# Questions and answers on a minibinder for a DUF1330 domain protein

What is the target? It is a DUF1330 domain-containing protein from Alphaproteobacteria, a member of a family named for its unknown function.

Target sequence: MAAYVIIMREESIQDQEALAEYMRRAMESPFNPKMKILAFYGASETTEGKAPDGVVIMEFPTMEDAKEWYDSPHYREARKFRHKAAPNRDIFVEGFVMPTA

The binder is an 81-residue minibinder.

Starting binder sequence: PSEEDKQEALRYLEAAQRRLREAMENGAPANAILRIASVVQDKINQYYEELDDDPEVQKAVYRAVRVLGKAFMYVFALLNQ

The two are predicted to dock like this:
């Protein structure tokens, strides 16, 4: 079953140098053929509750694949800077099989 | 895979990453970059899975991967600073 990783930045960027370091490390990321980015800080509207500052949505073939990426040595170090730059909520969500036609 | 399938993969990968590269060079807005990046991502995943043992296709895939990464960083900078 597909897995989704949802990264919600809860507040505006508080540490621009940490953001820059995250960006440098993200540019050095190994290719991951299992990751598909579905949304990347696109325009959003919040109809209920507190609006996040930005949202990323990724799809992986399985929960195990998503967790393997998230806890990979390179990303484990990089995400520390993303979390230092602003408060975030990082969420794993199990999906379901969708018709392909 | 047939030689026709290989040549098709090379054409689509090159065209997709060129379109993405040119959009960034021309200062396209973030939503336009993301629409093109989605096409590049789909072509990468398709041809990486289907033709992964061909050295020429592998080179084209990894070139497209680099451009895709630059596109996401370009958009990230526009939308988060």
């Amino acid at each position: 079953m597909a897995a989704y990783v949802i990264i919600m930045r809860e507040e505006s960027i508080q540490d621009q140098e940490a953001l820059a370091e995250y960006m440098r490390r993200a540019m050095e990321s190994p290719f991951n053929p299992k990751m598909k980015i579905l949304a990347f800080y696109g325009a959003s509207e919040t109809t209920e509750g507190k609006a996040p500052d930005g949202v990323v949505i990724m799809e992986f073939p399985t929960m195990e694949d998503a967790k393997e990426w998230y806890d990979s040595p390179h990303y484990r170090e990089a995400r520390k800077f993303r979390h230092k730059a602003a408060p975030n909520r990082d969420i794993f969500v199990e999906g379901f099989v969708m018709p392909t036609a | 895979p047939s030689e026709e399938d290989k040549q098709e993969a090379l054409r689509y990968l090159e065209a997709a990453q060129r379109r993405l590269r040119e959009a960034m060079e021309n200062g396209a807005p973030a939503n336009a970059i993301l629409r093109i990046a989605s096409v590049v991502q789909d072509k990468i995943n398709q041809y990486y899975e289907e033709l992964d043992d061909d050295p020429e296709v592998q080179k084209a895939v990894y070139r497209a991967v680099r451009v895709l990464g630059k596109a996401f960083m370009y958009v990230f900078a526009l939308l988060n600073q």

Where does the binder sit? Its second and third helices cover a largely greasy patch of the target. Helix residues L19, M23, A26 and M27 line one side, F31 and P33 sit on a loop, and I37, F40 and Y41 lie on and beside a strand. Two positive residues, R9 and K36, add charge.

How are the effects known? Structures and outcomes alike are computed by a prediction model, and nothing here has been measured. In each trial, mutations are made in the parent, the best design so far.

## Trial 1: D42->Q

D42 sits on the binder's helix 2 and forms a salt bridge with the target's K36. Is the D42->Q variant predicted to be worse at binding the target than the parent?

Yes, it is predicted to be worse, so the parent stays as it is. Q42 has no steady contact with the target. The likely reason is charge: glutamine is polar but neutral, so it cannot replace the salt bridge to a lysine.

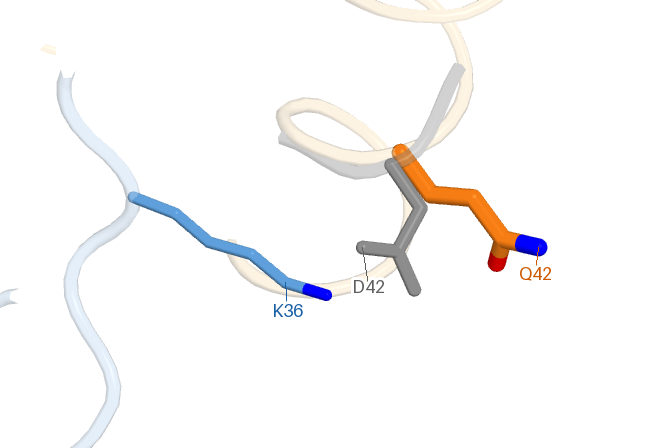
Close-up of D42->Q, with the old side chain in gray, the new one in orange and the target's K36 in blue. Only one of the repeated predictions is pictured each time, with dashes for its possible hydrogen bonds; the discussion ignores those that don't recur across predictions.

## Trial 2: N45->R

N45, one helical turn before Y48 on helix 2, only grazes the target's P33, M35 and K36. Does N45->R cost us anything in predicted binding?

No, it gains a great deal of predicted binding, and N45->R is carried forward in the new parent. R45 forms a salt bridge with the target's E59, hydrogen-bonds to the backbone of K34 and E59, and packs against K34, K36 and P61. Probably the long, positive side chain reaches an acidic partner that asparagine cannot. Nearby, I44 and Y48 trade F31 for P33 and K34 respectively.

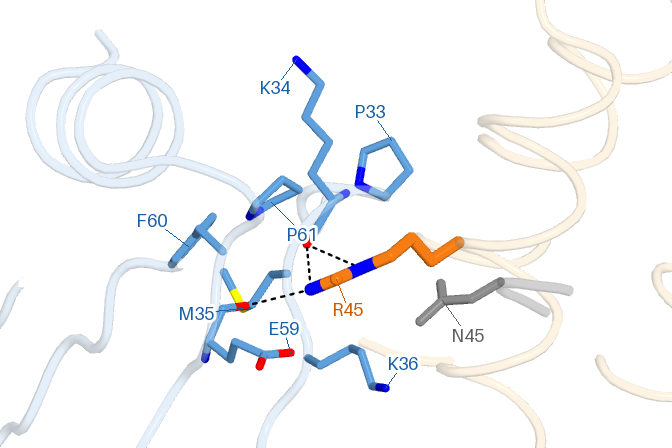
Close-up of N45->R with the target's P33, K34, M35, K36, E59, F60 and P61.

## Trial 3: K70->F

K70 is on helix 3, where it rests against the target's M27. I'm deciding whether to order the K70->F variant of this binder. Is it predicted to bind better or worse than the parent?

Worse; predicted binding drops, and the parent is kept. F70 still packs against M27, so the listed contacts do not explain the loss. An aromatic ring beside a methionine looks reasonable on paper, but here it brings no predicted benefit.

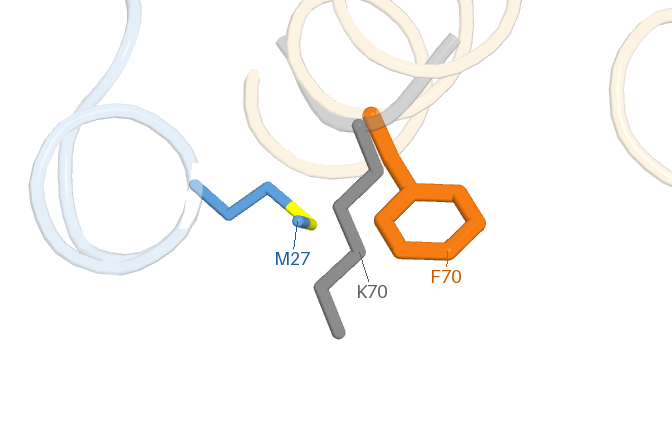
Close-up of K70->F with the target's M27.

## Trial 4: R66->K/A77->N

Both residues are on helix 3 and both are marginal: R66 grazes the target's E28, and A77 grazes M23. Is the R66->K/A77->N variant predicted to be worse than the parent?

Yes, it is predicted to be worse, and neither mutation is kept. K66 loses its slight contact, while N77 still only grazes M23. Asparagine is a more polar neighbor for a methionine than alanine is, which may matter, but the contacts are too faint to settle it. The two mutations come together, so neither can be blamed alone.

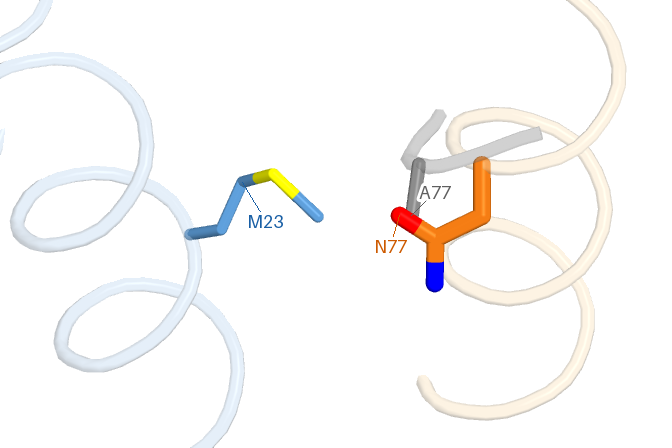
Close-up of A77->N with the target's M23.

## Trial 5: D52->E

D52 lies in the loop between helices 2 and 3 and has no steady contact with the target. Does D52->E cost us anything in predicted binding?

No cost; predicted binding holds at about the same level, and the parent stays. E52 also has no steady contact. The result fits a mutation that keeps the negative charge at a position away from the interface.

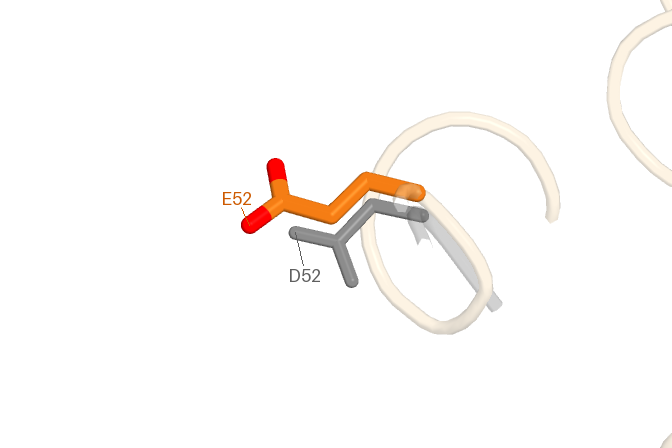
Close-up of D52->E, where no target residue is close enough to be drawn.

## Trial 6: R45->M/F72->Y

R45 holds the target's E59 and K34 as described above. F72, on helix 3, packs against F31, I37 and F40. I'm deciding whether to order the R45->M/F72->Y variant. Is it predicted to bind better or worse than the parent?

Much worse; predicted binding falls sharply, and the parent stays. The model no longer places the binder with confidence, so the new contacts cannot be read. Methionine has no charge to offer E59, which probably contributes, but the share due to F72->Y remains unknown.

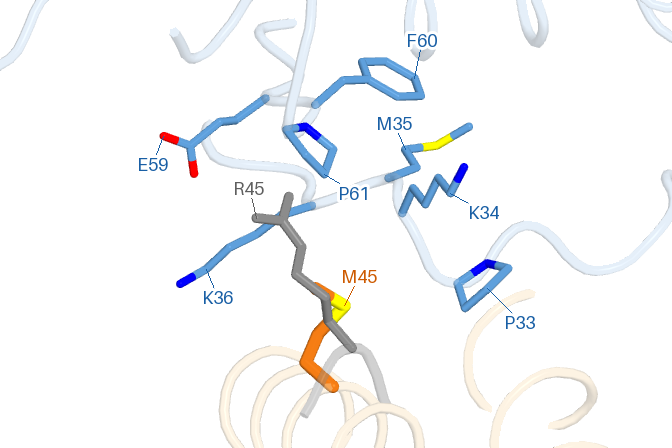
Close-up of R45->M with the target's P33, K34, M35, K36, E59, F60 and P61.

## Trial 7: F76->I

F76, near the end of helix 3, is buried among the target's L19, Y22, M23, F40 and Y41. Is the F76->I variant predicted to be worse than the parent?

Yes, it is predicted to be worse, and F76 is retained. I76 keeps most of these neighbors but loses Y22, and the binder's N80 gives up its hydrogen bond to R9. The likely reason is size and shape: isoleucine is greasy too, but it is smaller than phenylalanine and has no flat ring.

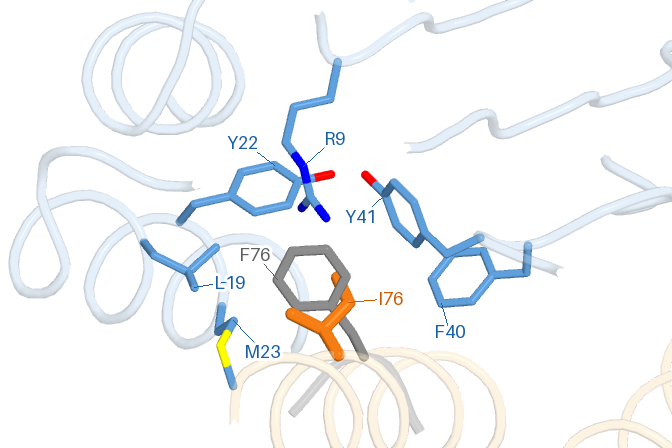
Close-up of F76->I with the target's R9, L19, Y22, M23, F40 and Y41.

## Trial 8: Q41->W

Q41, on helix 2, packs against the target's K36 and I37, and its side chain hydrogen-bonds to the backbone of I37. Does Q41->W cost us anything in predicted binding?

Yes, a large share of predicted binding is lost, and the parent stays. W41 finds new contacts with F31 and M35, including a hydrogen bond to the backbone of M35, but the whole binder shifts. D42 loses its salt bridge with K36 in the process. Tryptophan is probably too bulky to fit here without disturbing its neighbors.

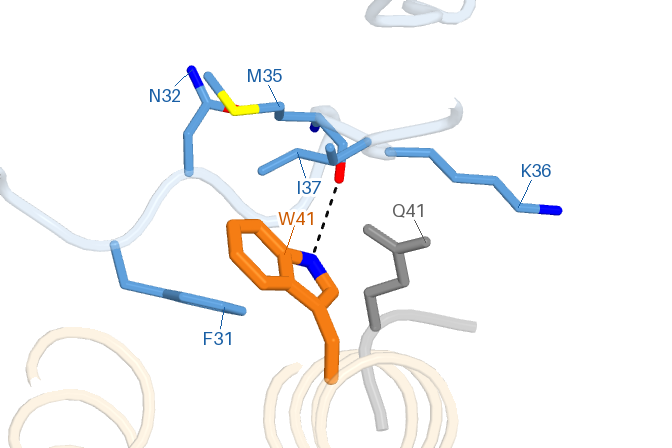
Close-up of Q41->W with the target's F31, N32, M35, K36 and I37.

## Trial 9: L79->V

L79 sits near the end of helix 3 and lightly touches the target's F40 and Y41. I'm deciding whether to order the L79->V variant. Is it predicted to bind better or worse than the parent?

Neither; it is predicted to bind about the same, and the parent is kept. V79 packs against Y41, while V65 loses its contact with P33. Swapping one greasy, unbranched-ring-free side chain for a slightly smaller one is a mild change, which fits the result.

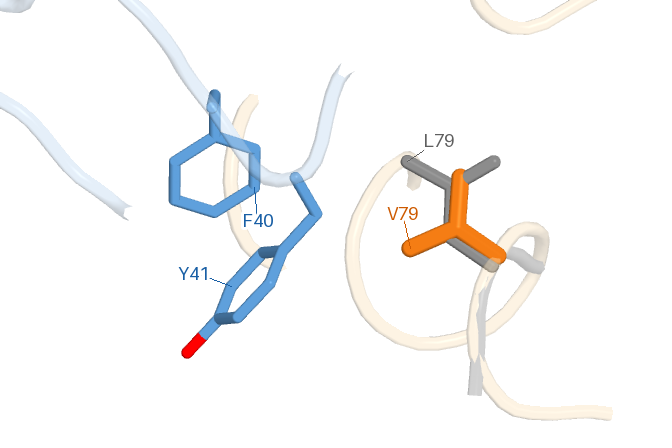
Close-up of L79->V with the target's F40 and Y41.

## Trial 10: L68->W

L68, midway along helix 3, packs against the target's F31. Is the L68->W variant predicted to be worse than the parent?

Yes, it is predicted to be far worse, and L68 stays. W68 leaves F31 for I37, and R45 loses its hydrogen bonds to the backbone of K34 and E59, gaining one to P33. The likely reason is size: the large ring system seems to push a well-fitted interface out of register.

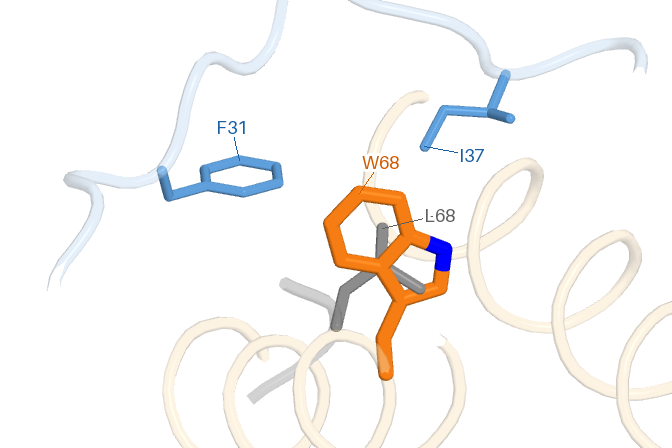
Close-up of L68->W with the target's F31 and I37.

## Trial 11: E49->A

E49, on helix 2, only grazes the target's P61. Does E49->A cost us anything in predicted binding?

Yes, some predicted binding is lost, and the parent stays. A49 has no steady contact with the target, and R45 no longer packs against P61. Alanine removes both length and negative charge, and either could matter, but such small changes in contact explain the loss only in part.

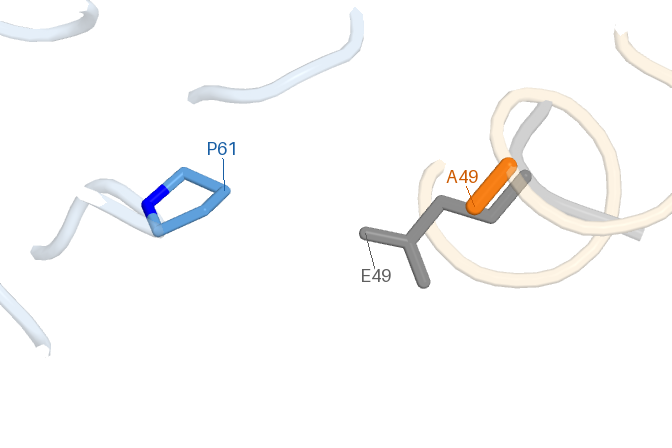
Close-up of E49->A with the target's P61.

## Trial 12: V65->A

V65, on helix 3, packs against the target's F31 and P33. I'm deciding whether to order the V65->A variant. Is it predicted to bind better or worse than the parent?

Better; predicted binding improves, and V65->A joins N45->R in the new parent. A65 gives up P33 but keeps F31, and its backbone now hydrogen-bonds with the backbone of F31. Y62 and R66 both reach P30, and Q41 reaches F31. Probably the smaller side chain leaves room for the helix and loop to meet more closely.

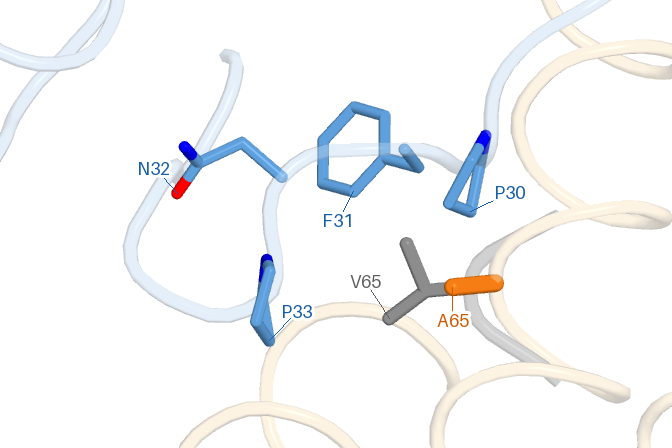
Close-up of V65->A with the target's P30, F31, N32 and P33.

## Trial 13: R45->P/Y48->L

R45 bonds with the target's E59 and K34, though it also sits close to the like-charged K36. Y48, one turn further along helix 2, packs against P33 and K34. Is the R45->P/Y48->L variant predicted to be worse than the parent?

Yes, it is predicted to be far worse, and neither mutation is kept. P45 and L48 both lack steady contact with the target, and I44 and Y62 lose proline contacts as well. Proline fits poorly in the middle of a helix and carries no charge, a likely part of the problem, but the two mutations are not separated.

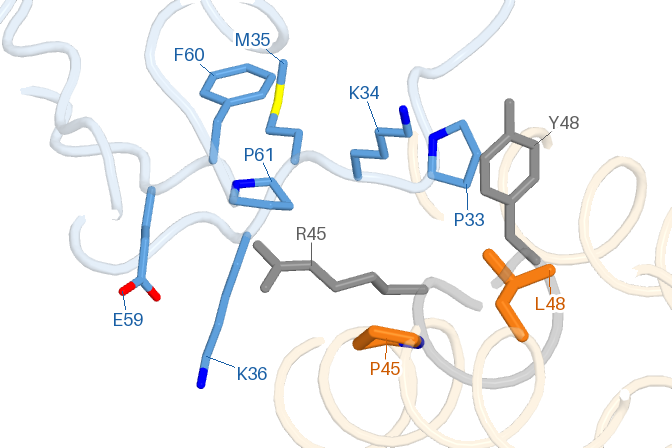
Close-up of R45->P/Y48->L with the target's P33, K34, M35, K36, E59, F60 and P61.

## Trial 14: L51->F/Y62->W

L51 is in the loop after helix 2 and has no steady contact with the target. Y62, on helix 3, packs against P30 and P33. Does L51->F/Y62->W cost us anything in predicted binding?

No, it gains predicted binding, and both mutations go into the new parent. F51 still makes no steady contact, and W62 packs against the same two prolines. Tryptophan offers them a larger aromatic surface, a plausible reason, but the contact pattern is unchanged and the gain belongs to the pair.

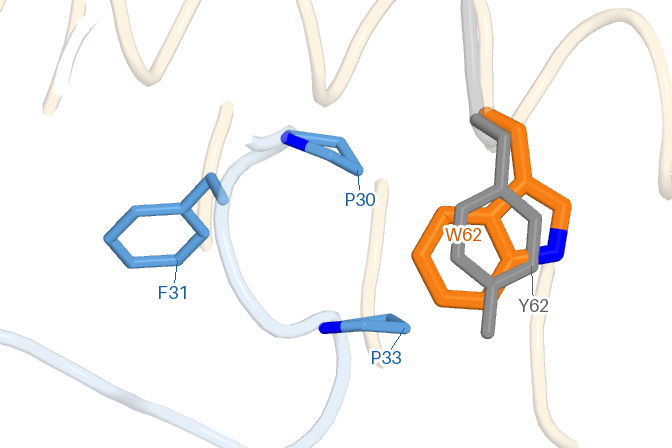
Close-up of Y62->W with the target's P30, F31 and P33.

## Trial 15: W62->H/A65->M

W62 packs against the target's P30 and P33. A65 packs against F31 and shares a backbone hydrogen bond with it. I'm deciding whether to order the W62->H/A65->M variant. Is it predicted to bind better or worse than the parent?

Worse; predicted binding drops, and the parent stays. H62 has no steady contact. M65 keeps the backbone bond and reaches P30 and P33, yet R45 loses its salt bridge with E59. Histidine's smaller, more polar ring probably suits the prolines less well, though the effect of M65 cannot be separated.

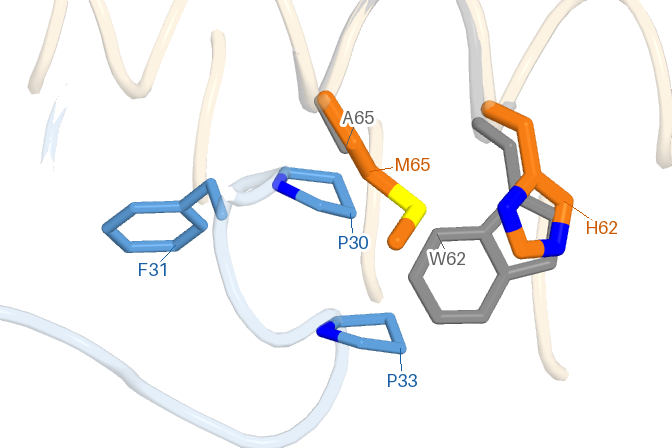
Close-up of W62->H/A65->M with the target's P30, F31 and P33.

## Trial 16: A65->V

A65 has the same contacts with the target's F31 as before, and here it changes alone. Is the A65->V variant predicted to be worse than the parent?

Yes, it is predicted to be worse, and A65 remains. V65 regains packing against P33 but loses the backbone hydrogen bond with F31, and R45 moves close to the like-charged K36. As in trial 12, the likely reason is size: valine's extra bulk seems to keep the backbones apart.

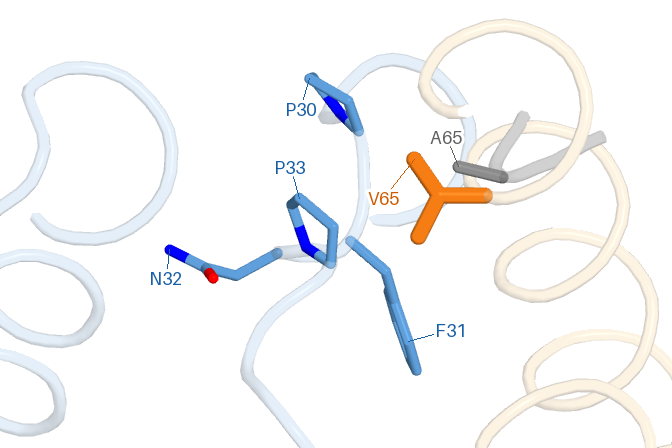
Close-up of A65->V with the target's P30, F31, N32 and P33.

## Trial 17: K70->I

K70 now only grazes the target's M27. Does K70->I cost us anything in predicted binding?

No cost; predicted binding is about the same, and the parent stays. I70 grazes M27 just as lysine does. With so little contact before or after, a neutral result is unsurprising.

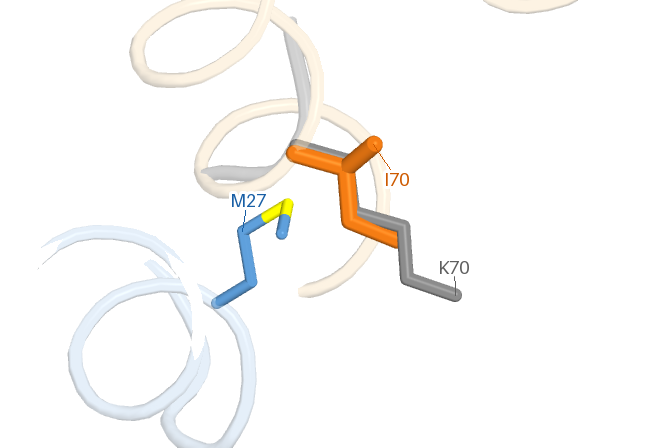
Close-up of K70->I with the target's M27.

## Which design comes out on top?

The overall best is the parent from trial 14, carrying N45->R, V65->A, L51->F and Y62->W. It is predicted to bind far better than the starting design.

Final binder sequence: PSEEDKQEALRYLEAAQRRLREAMENGAPANAILRIASVVQDKIRQYYEEFDDDPEVQKAVWRAARVLGKAFMYVFALLNQ

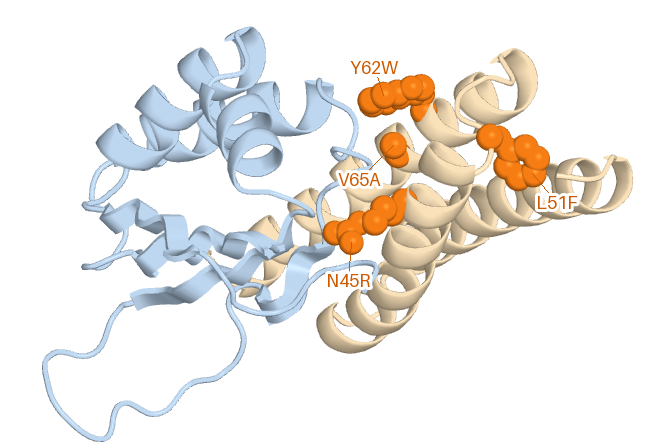
The whole final complex, with the target in pale blue, the binder in pale orange and the side chains that differ from the start as orange spheres.

## What does this target want from a binder?

Where does charge help? The predictions favor a positive, long side chain at 45 to meet the target's E59, and an acid at 42 to meet K36. Arginine at 45 has the clearest support, since it brings a large predicted gain on its own.

Where does size matter? Next to F31, the predictions favor alanine at 65: valine is worse whether it is being replaced or put back. Leucine at 68 and glutamine at 41 are also favored over tryptophan, which costs a great deal at either position.

Where do rings belong? Phenylalanine at 76 is favored over isoleucine in the greasy pocket around M23 and F40. Tryptophan at 62 suits P30 and P33 in the model, but it was tested only alongside other mutations. The same doubt covers F72 and Y48, whose replacements came with the loss of R45. L34, I44, M73 and V75 add greasy contacts but were never varied.

Where is there freedom? Position 52 accepts glutamate and 79 accepts valine at no predicted cost. Position 70 accepts isoleucine but not phenylalanine, for reasons the contacts do not show. E49 is best left alone, although it hardly meets the target.

What should be avoided? The predictions speak against removing the charge at 42, adding bulk at 41, 65 or 68, and giving up the arginine at 45.